# Tuning an antibody against an NTF2 family protein

The target is a nuclear transport factor 2 (NTF2) family protein from Paludibacterium sp. The site spans a largely helical face and a neighbouring strand, where small nonpolar patches lie among many charged side chains.

Target sequence: MARQINGAVKVARAYFEAMANKDVAGVLALAAEQVTCDSPAGSLSGVQAYRGFHEGFARMLEKLTLQALFGDEERAVIVYRADTLPVKGGYVTEHLTVRAGKIVADQFIYDAAPYAAYLAALPQR

Starting antibody Fv: VH: QVQLEQSGAEVKKPGSSVKVSCKASGPDFEIKSISWVRQAPGQGLEWMGRILPLVDIKNYAQKFQGRVTFTADKSTATSYMELRSLKSEDTAVYYCARRVYDYDGNFYDVWGLGTTVTVSS VL: DIVMTQSPLSLPVIPGEPASISCRSSQSLEDNEDYPDLDWYLQKPGQSPQLLIYLTKKLASGVPDRFSGSGSGTDFTLTISRVEAEDVGVYYCLQRDSDGKLTFGGGTKLEIK

Computed backbone of the complex, before any changes:
Amino acid sequence: MARQINGAVKVARAYFEAMANKDVAGVLALAAEQVTCDSPAGSLSGVQAYRGFHEGFARMLEKLTLQALFGDEERAVIVYRADTLPVKGGYVTEHLTVRAGKIVADQFIYDAAPYAAYLAALPQR
Amino acid sequence: QVQLEQSGAEVKKPGSSVKVSCKASGPDFEIKSISWVRQAPGQGLEWMGRILPLVDIKNYAQKFQGRVTFTADKSTATSYMELRSLKSEDTAVYYCARRVYDYDGNFYDVWGLGTTVTVSS
Amino acid sequence: DIVMTQSPLSLPVIPGEPASISCRSSQSLEDNEDYPDLDWYLQKPGQSPQLLIYLTKKLASGVPDRFSGSGSGTDFTLTISRVEAEDVGVYYCLQRDSDGKLTFGGGTKLEIK
Repeated sequence: MARQINGAVKVARAYFEAMANKDVAGVLALAAEQVTCDSPAGSLSGVQAYRGFHEGFARMLEKLTLQALFGDEERAVIVYRADTLPVKGGYVTEHLTVRAGKIVADQFIYDAAPYAAYLAALPQR
Repeated sequence: QVQLEQSGAEVKKPGSSVKVSCKASGPDFEIKSISWVRQAPGQGLEWMGRILPLVDIKNYAQKFQGRVTFTADKSTATSYMELRSLKSEDTAVYYCARRVYDYDGNFYDVWGLGTTVTVSS
Repeated sequence: DIVMTQSPLSLPVIPGEPASISCRSSQSLEDNEDYPDLDWYLQKPGQSPQLLIYLTKKLASGVPDRFSGSGSGTDFTLTISRVEAEDVGVYYCLQRDSDGKLTFGGGTKLEIK
């Protein structure tokens, strides 16, 4: 075993830092190739789809404010507020599962209703 | 209070290489991206690339691809920039810099004081 | 690759007067129309660069409110409402992309005359 295997809390801290800086490449470097992401907006699989999700989030994001971060070697939970174009100060929770220093699953928990109206008003892309 | 401490000035001959160090104080060295930027005398700022130590991401500006190497040592919280095959045009001040995110959503920049590298022909 | 073009290259100003510095990108800056990822830096003589503005218009900590930023798409502006002697130096815009790549503008020298 490499002595550089990072537990889920450290991975989550690095993930939050990258996300807050809109460093999508940094986020993806922390993810496994077959990462899964479940959210109120649906489910996706694979690091390329995960990039698309994070590019979309970075696009609307003004600021993240960390509320709490807990976890152990395999799982972490991040609670934060997101100031975004459609929603200011919206609470988001992410439950991350980490294997061998990489995020293998990311579950988003947030109130989707304010985002649904915004997304429905966007031109088709 | 994060600070970036850079190694001292260097005088080099053409064709040699130089390795500049950048030691970070404070927490979270390995989760923060570190950029290298240089400035030739009387000229503007030029991004050379960046390293994110935790996941070993290295992005080199195309101009320096093949001539520059970034490394990091998490045990000493030190990053390194090595520039090879030096030419007189590489005479410059070399900076390391990183953005510090506070968890209230504010960004702060930290820059080293710079390392002067002189390549005399 | 994105090219960032600043104008003017040199800006002599009388203290107390306003100043405006322009930065234009070769491509529309992505994604957040209110807060494109464009920064402004000041490098005072003999010093390292210091951050003034980030995300187009957000003031960095400790920066006086006579500095402001604006812009969208390809066109961005740094405004100083009243120039003070301590504001002399070279101003750079900086674009940051989602891959962590940074691109500086060529710089604008602000000087008292």

All structures and binding outcomes here come from computation rather than measurement. Antibody residues carry H: or L: for the heavy or light chain and are numbered sequentially along each; target residues have no prefix. Each round starts from the parent sequence, the best design so far.

## Round 1: H:L54N

H:Leu54 in CDR-H2 rests against Lys10, and this swap makes it asparagine. The result is a large predicted loss.

The variant cannot be placed reliably on the target. Leucine probably covers the hydrocarbon stem of the lysine, a job poorly suited to a polar amide.

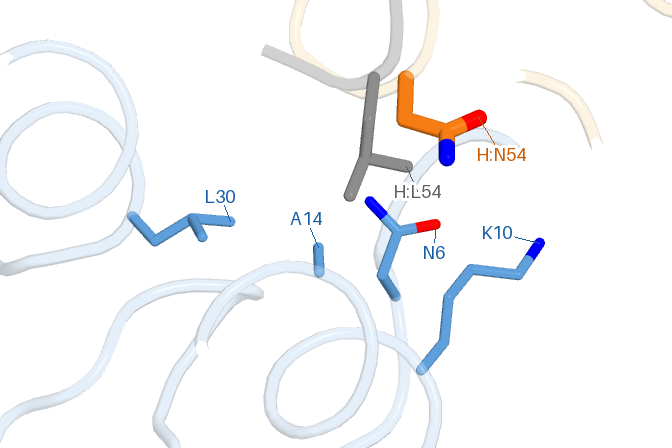
H:L54N is overlaid on the parent pose near Lys10, Ala14 and Leu30, with the old side chain gray, the new one orange and target residues blue. Throughout, dashed lines are the polar contacts of just the one model drawn; the text follows the consensus of the predictions, so the two can differ.

## Round 2: H:Y101F/H:Y103D

Two CDR-H3 tyrosines change, to phenylalanine and aspartate. H:Tyr101 lies against Phe16 and Ala20 and hydrogen bonds to the Leu64 backbone; H:Tyr103 contacts Phe16 and Leu66, pairing backbones with the latter. Predicted binding is stronger, and both swaps enter the parent sequence.

H:Phe101 keeps Phe16 and Ala20 and adds Glu17, while H:Asp103 only grazes Thr65. The old hydrogen bonds go, but H:Asp104 gains backbone hydrogen bonds to Lys63 and Thr65. The loop seems to resettle along the strand, though neither swap can be credited alone.

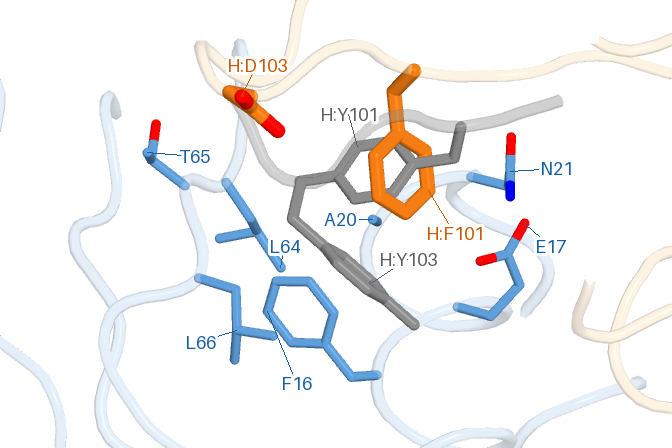
H:Y101F/H:Y103D is shown with Phe16, Glu17, Ala20, Leu64, Thr65 and Leu66.

## Round 3: L:L55V/L:G100V

Valine replaces both L:Leu55, which leans on Lys22 and Glu62 from CDR-L2, and L:Gly100, which skims Asp23 from CDR-L3. The pair is expected to reduce affinity sharply.

No dependable pose emerges. Valine may be too short at the first position or too bulky for the loop at the second.

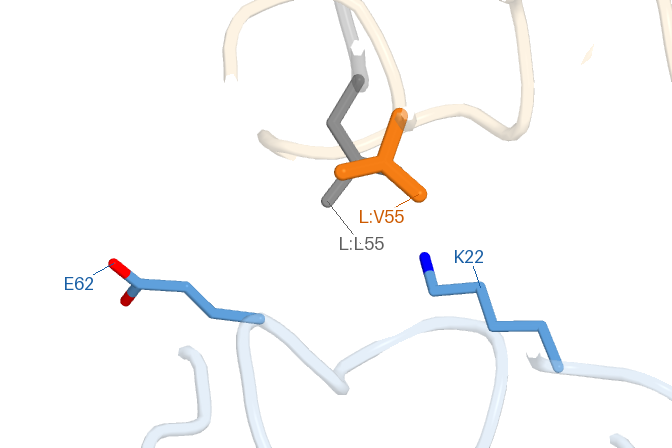
L:L55V is shown beside Lys22 and Glu62.

## Round 4: H:R99Y

H:Arg99 in CDR-H3, which lightly touches Glu17 and Asn21, becomes tyrosine. Predicted binding is much weaker.

The modelled complex is too uncertain to read. Arginine may offer favourable charge near Glu17 or help shape the loop.

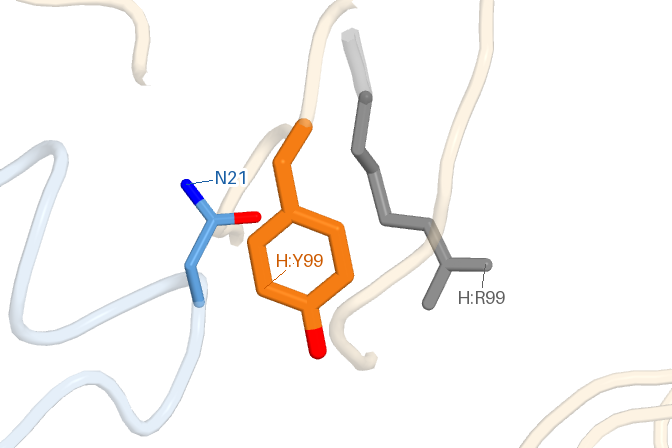
H:R99Y is overlaid on the parent pose beside Asn21.

## Round 5: H:V100S

Serine replaces H:Val100, a CDR-H3 residue with no persistent target contact. This brings a predicted gain and is carried forward.

Serine stays off the target too, and H:Glu30 loses its packing against Lys10 while keeping the salt bridge. The contacts do not explain the gain; perhaps a small polar residue suits the loop's conformation.

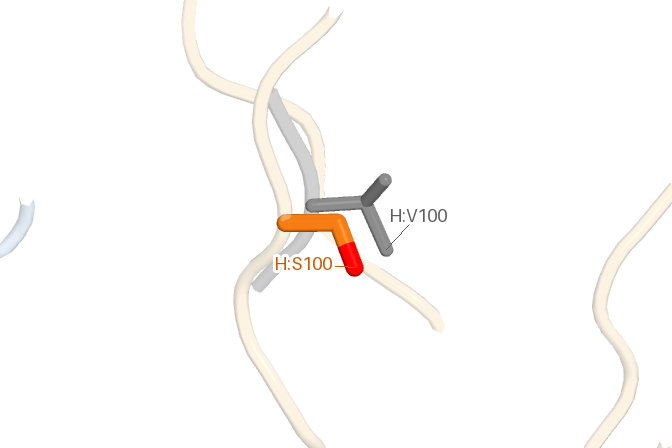
H:V100S is shown with no target residue close enough to draw.

## Round 6: L:N32P

L:Asn32 in CDR-L1 brushes Arg59, Leu85, Tyr118 and Leu122, and here becomes proline. Predicted binding is essentially unchanged, so the parent sequence stays.

Proline makes no lasting contact, which suggests that those glancing touches contribute little.

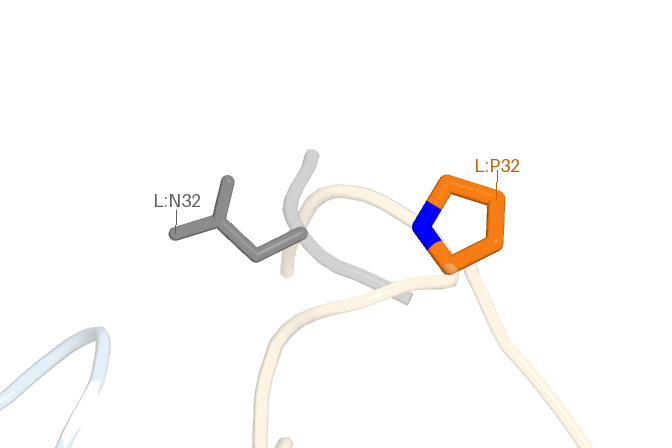
L:N32P is shown with the old binder overlaid on the new pose and no target residue close enough to draw.

## Round 7: H:S33F

H:Ser33 in CDR-H1 has no regular partner on the target and is swapped for phenylalanine. The outcome is a predicted loss.

The ring reaches Gly26, H:Glu30 and H:Ile31 gain packing against Lys10, and H:Leu52 meets Leu30. However, H:Ile31 leaves Glu17, H:Val55 leaves Ala29 and H:Phe101 leaves Ala20. The added bulk seems to shift the heavy chain away from more useful contacts.

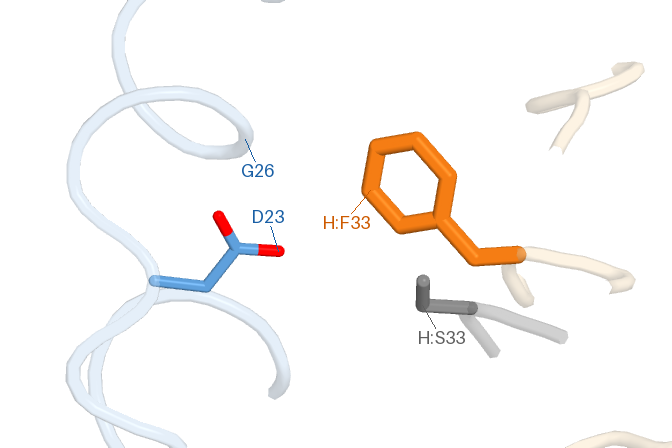
H:S33F is shown with Asp23 and Gly26.

## Round 8: H:R50K

H:Arg50 in CDR-H2 forms a salt bridge with Asp23, and lysine takes its place. The swap is expected to reduce affinity greatly.

The bridge survives, but its surroundings change. Packing grows around Lys10 and Val11, while H:Ile31 loses Glu17, H:Val55 loses Ala29 and H:Asp104 loses its bond to Thr65. Arginine's longer reach and flat guanidinium group probably set a geometry that charge alone cannot.

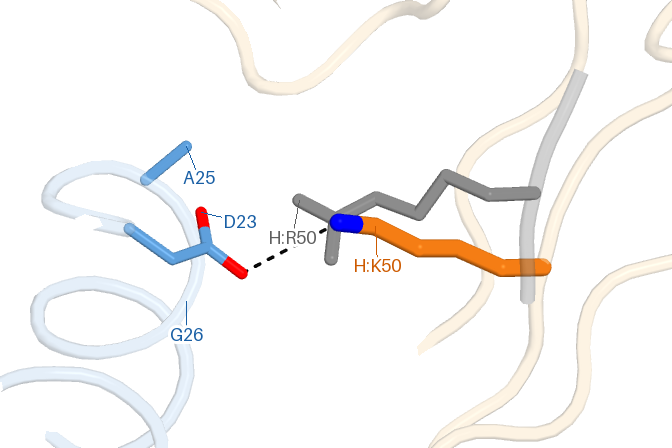
H:R50K is shown with Asp23, Ala25 and Gly26.

## Round 9: H:R99Y

Tyrosine again replaces H:Arg99, which still grazes Glu17 and Asn21 but now neighbours H:Ser100. Predicted binding is weaker.

Tyrosine touches the same pair just as lightly, while H:Ile31 slips off Glu17 and L:Leu55 off Lys22. This points to an indirect role for arginine in holding the interface together.

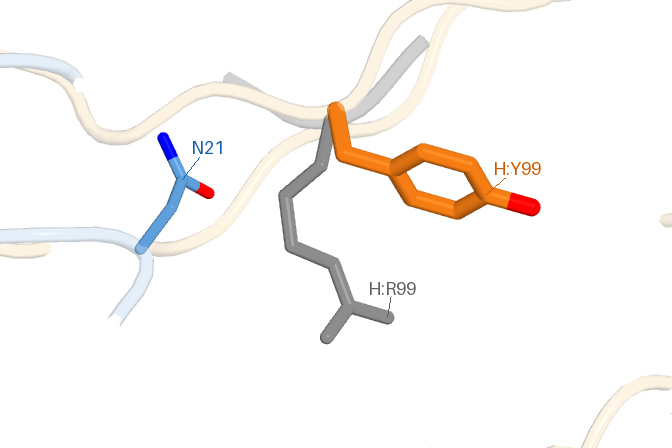
H:R99Y is shown beside Asn21.

## Round 10: L:Y35V

L:Tyr35 in CDR-L1 sits against Glu62 and is shortened to valine. Expected affinity stays about level, and the swap is not kept.

Valine contacts Met60 and Leu85 and forms a backbone-to-backbone hydrogen bond with Arg59, but L:Lys58 loses its salt bridge to Glu62. These changes plausibly cancel.

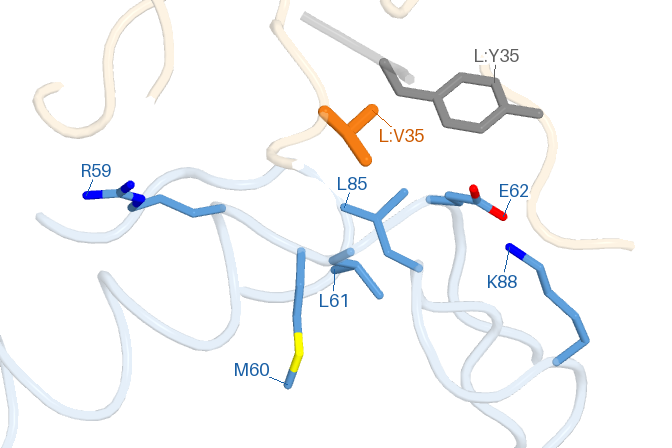
L:Y35V is shown with Arg59, Met60, Glu62 and Leu85.

## Round 11: H:R99Y/H:D104S

H:Arg99, at the edge of Glu17 and Asn21, becomes tyrosine, while H:Asp104, with its backbone bonds to Lys63 and Thr65, becomes serine. Together they give a predicted loss.

H:Tyr99 keeps the faint contacts, and H:Ser104 merely skims Lys63 through Thr65. H:Asp103 now rests on Leu66 and pairs with its backbone, but H:Phe101 loses Phe16 and Glu17, and H:Ile31 loses Glu17. CDR-H3 appears to slide, although H:R99Y is unfavourable alone, so the serine's share is unclear.

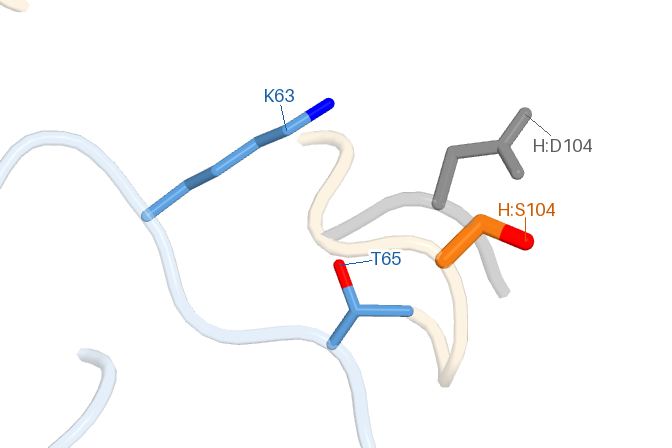
H:D104S is shown with Lys63 and Thr65.

## Round 12: L:E30V/L:N32P

In CDR-L1, valine replaces L:Glu30, which lies against Arg59, and proline replaces the loosely engaged L:Asn32. There is no clear predicted change, and the parent sequence stands.

Neither new residue holds a target contact, so these two side chains look dispensable.

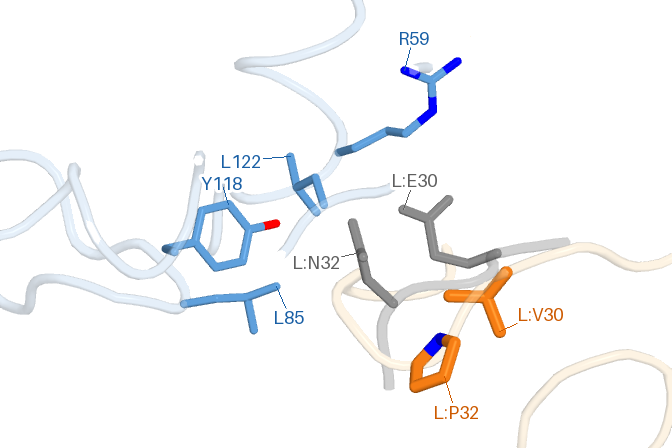
L:E30V/L:N32P is shown with Arg59, Leu85, Tyr118 and Leu122.

## Round 13: L:L55W

L:Leu55, against Lys22 and Glu62, grows to tryptophan. This is expected to reduce affinity.

The indole keeps both partners and adds Asn21, and L:Lys58 trades packing on Glu62 for a hydrogen bond to its backbone. Meanwhile H:Phe101 and H:Phe107 both lose Ala20, suggesting that the large ring pushes CDR-H3 off its nonpolar patch.

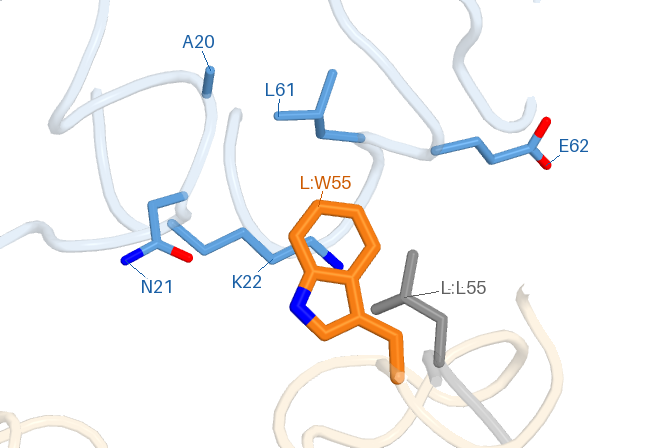
L:L55W is shown with Ala20, Asn21, Lys22 and Glu62.

## Round 14: H:K32Y/H:R99Y

H:Lys32 in CDR-H1 lies along Glu17 and forms a salt bridge with it, while H:Arg99 brushes Glu17 and Asn21. Both become tyrosine. A large predicted loss follows.

No trustworthy pose is found. Removing two positive charges near Glu17 probably leaves that carboxylate poorly compensated.

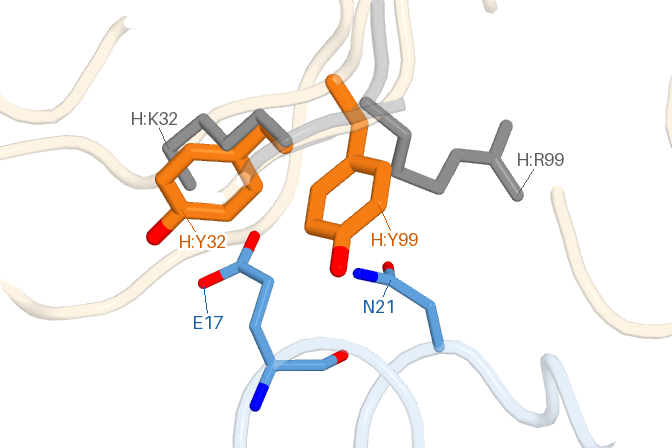
H:K32Y/H:R99Y is overlaid on the parent pose with Glu17 and Asn21.

## Round 15: H:K32Y/H:P53A

Tyrosine replaces H:Lys32, the partner of Glu17, and alanine replaces H:Pro53, which has no sustained target contact in CDR-H2. Predicted binding is far weaker.

H:Tyr32 still touches Glu17 but cannot form the salt bridge. H:Ile31 loses Glu17, and H:Asp28 gains a bridge to Lys10. The missing charge is a likely cause, though losing proline could also loosen CDR-H2.

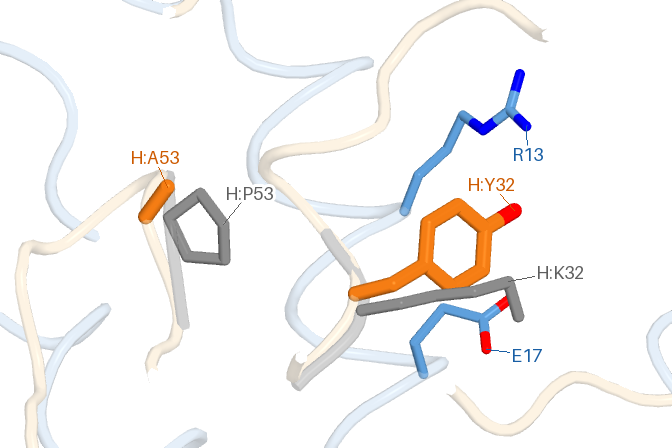
H:K32Y/H:P53A is shown with Arg13 and Glu17.

## The final design: H:V100S/H:Y101F/H:Y103D

The best design carries the swaps from rounds 2 and 5, all in CDR-H3. Together they are expected to enhance affinity over the start, and the interface is modelled with confidence.

Final sequence: VH: QVQLEQSGAEVKKPGSSVKVSCKASGPDFEIKSISWVRQAPGQGLEWMGRILPLVDIKNYAQKFQGRVTFTADKSTATSYMELRSLKSEDTAVYYCARRSFDDDGNFYDVWGLGTTVTVSS VL: DIVMTQSPLSLPVIPGEPASISCRSSQSLEDNEDYPDLDWYLQKPGQSPQLLIYLTKKLASGVPDRFSGSGSGTDFTLTISRVEAEDVGVYYCLQRDSDGKLTFGGGTKLEIK

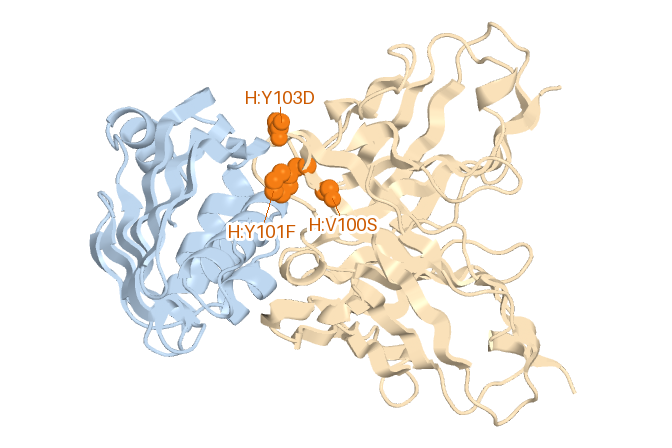
The final complex shows the target in pale blue and the binder in pale orange, with the side chains changed by H:V100S/H:Y101F/H:Y103D as orange spheres.

## What this target wants

The predictions favour positive side chains facing the target's acids: H:Lys32 at Glu17, H:Arg99 nearby, and arginine specifically at H:50 for Asp23. Salt bridges from H:Asp28 to Arg13, H:Glu30 to Lys10, L:Lys58 to Glu62 and L:Asp99 to Arg51 complete the modelled pattern, though those residues are never swapped.

They also favour well-sized nonpolar side chains: H:Leu54 on Lys10, L:Leu55 on Lys22 and Glu62, H:Phe101 over Phe16 and Ala20, and H:Ile31 on Glu17, a contact that many poorer variants lose. CDR-H3 does best with serine at H:100 and with H:Phe101 and H:Asp103 together, leaving H:Asp104 bonded to the strand. L:30, L:32 and L:35 tolerate the swaps tried, without benefit.

The changes to avoid are asparagine at H:54, replacing the basic residues around Glu17 and Asp23, and large aromatics at H:33 or L:55, which add contacts at the expense of existing ones.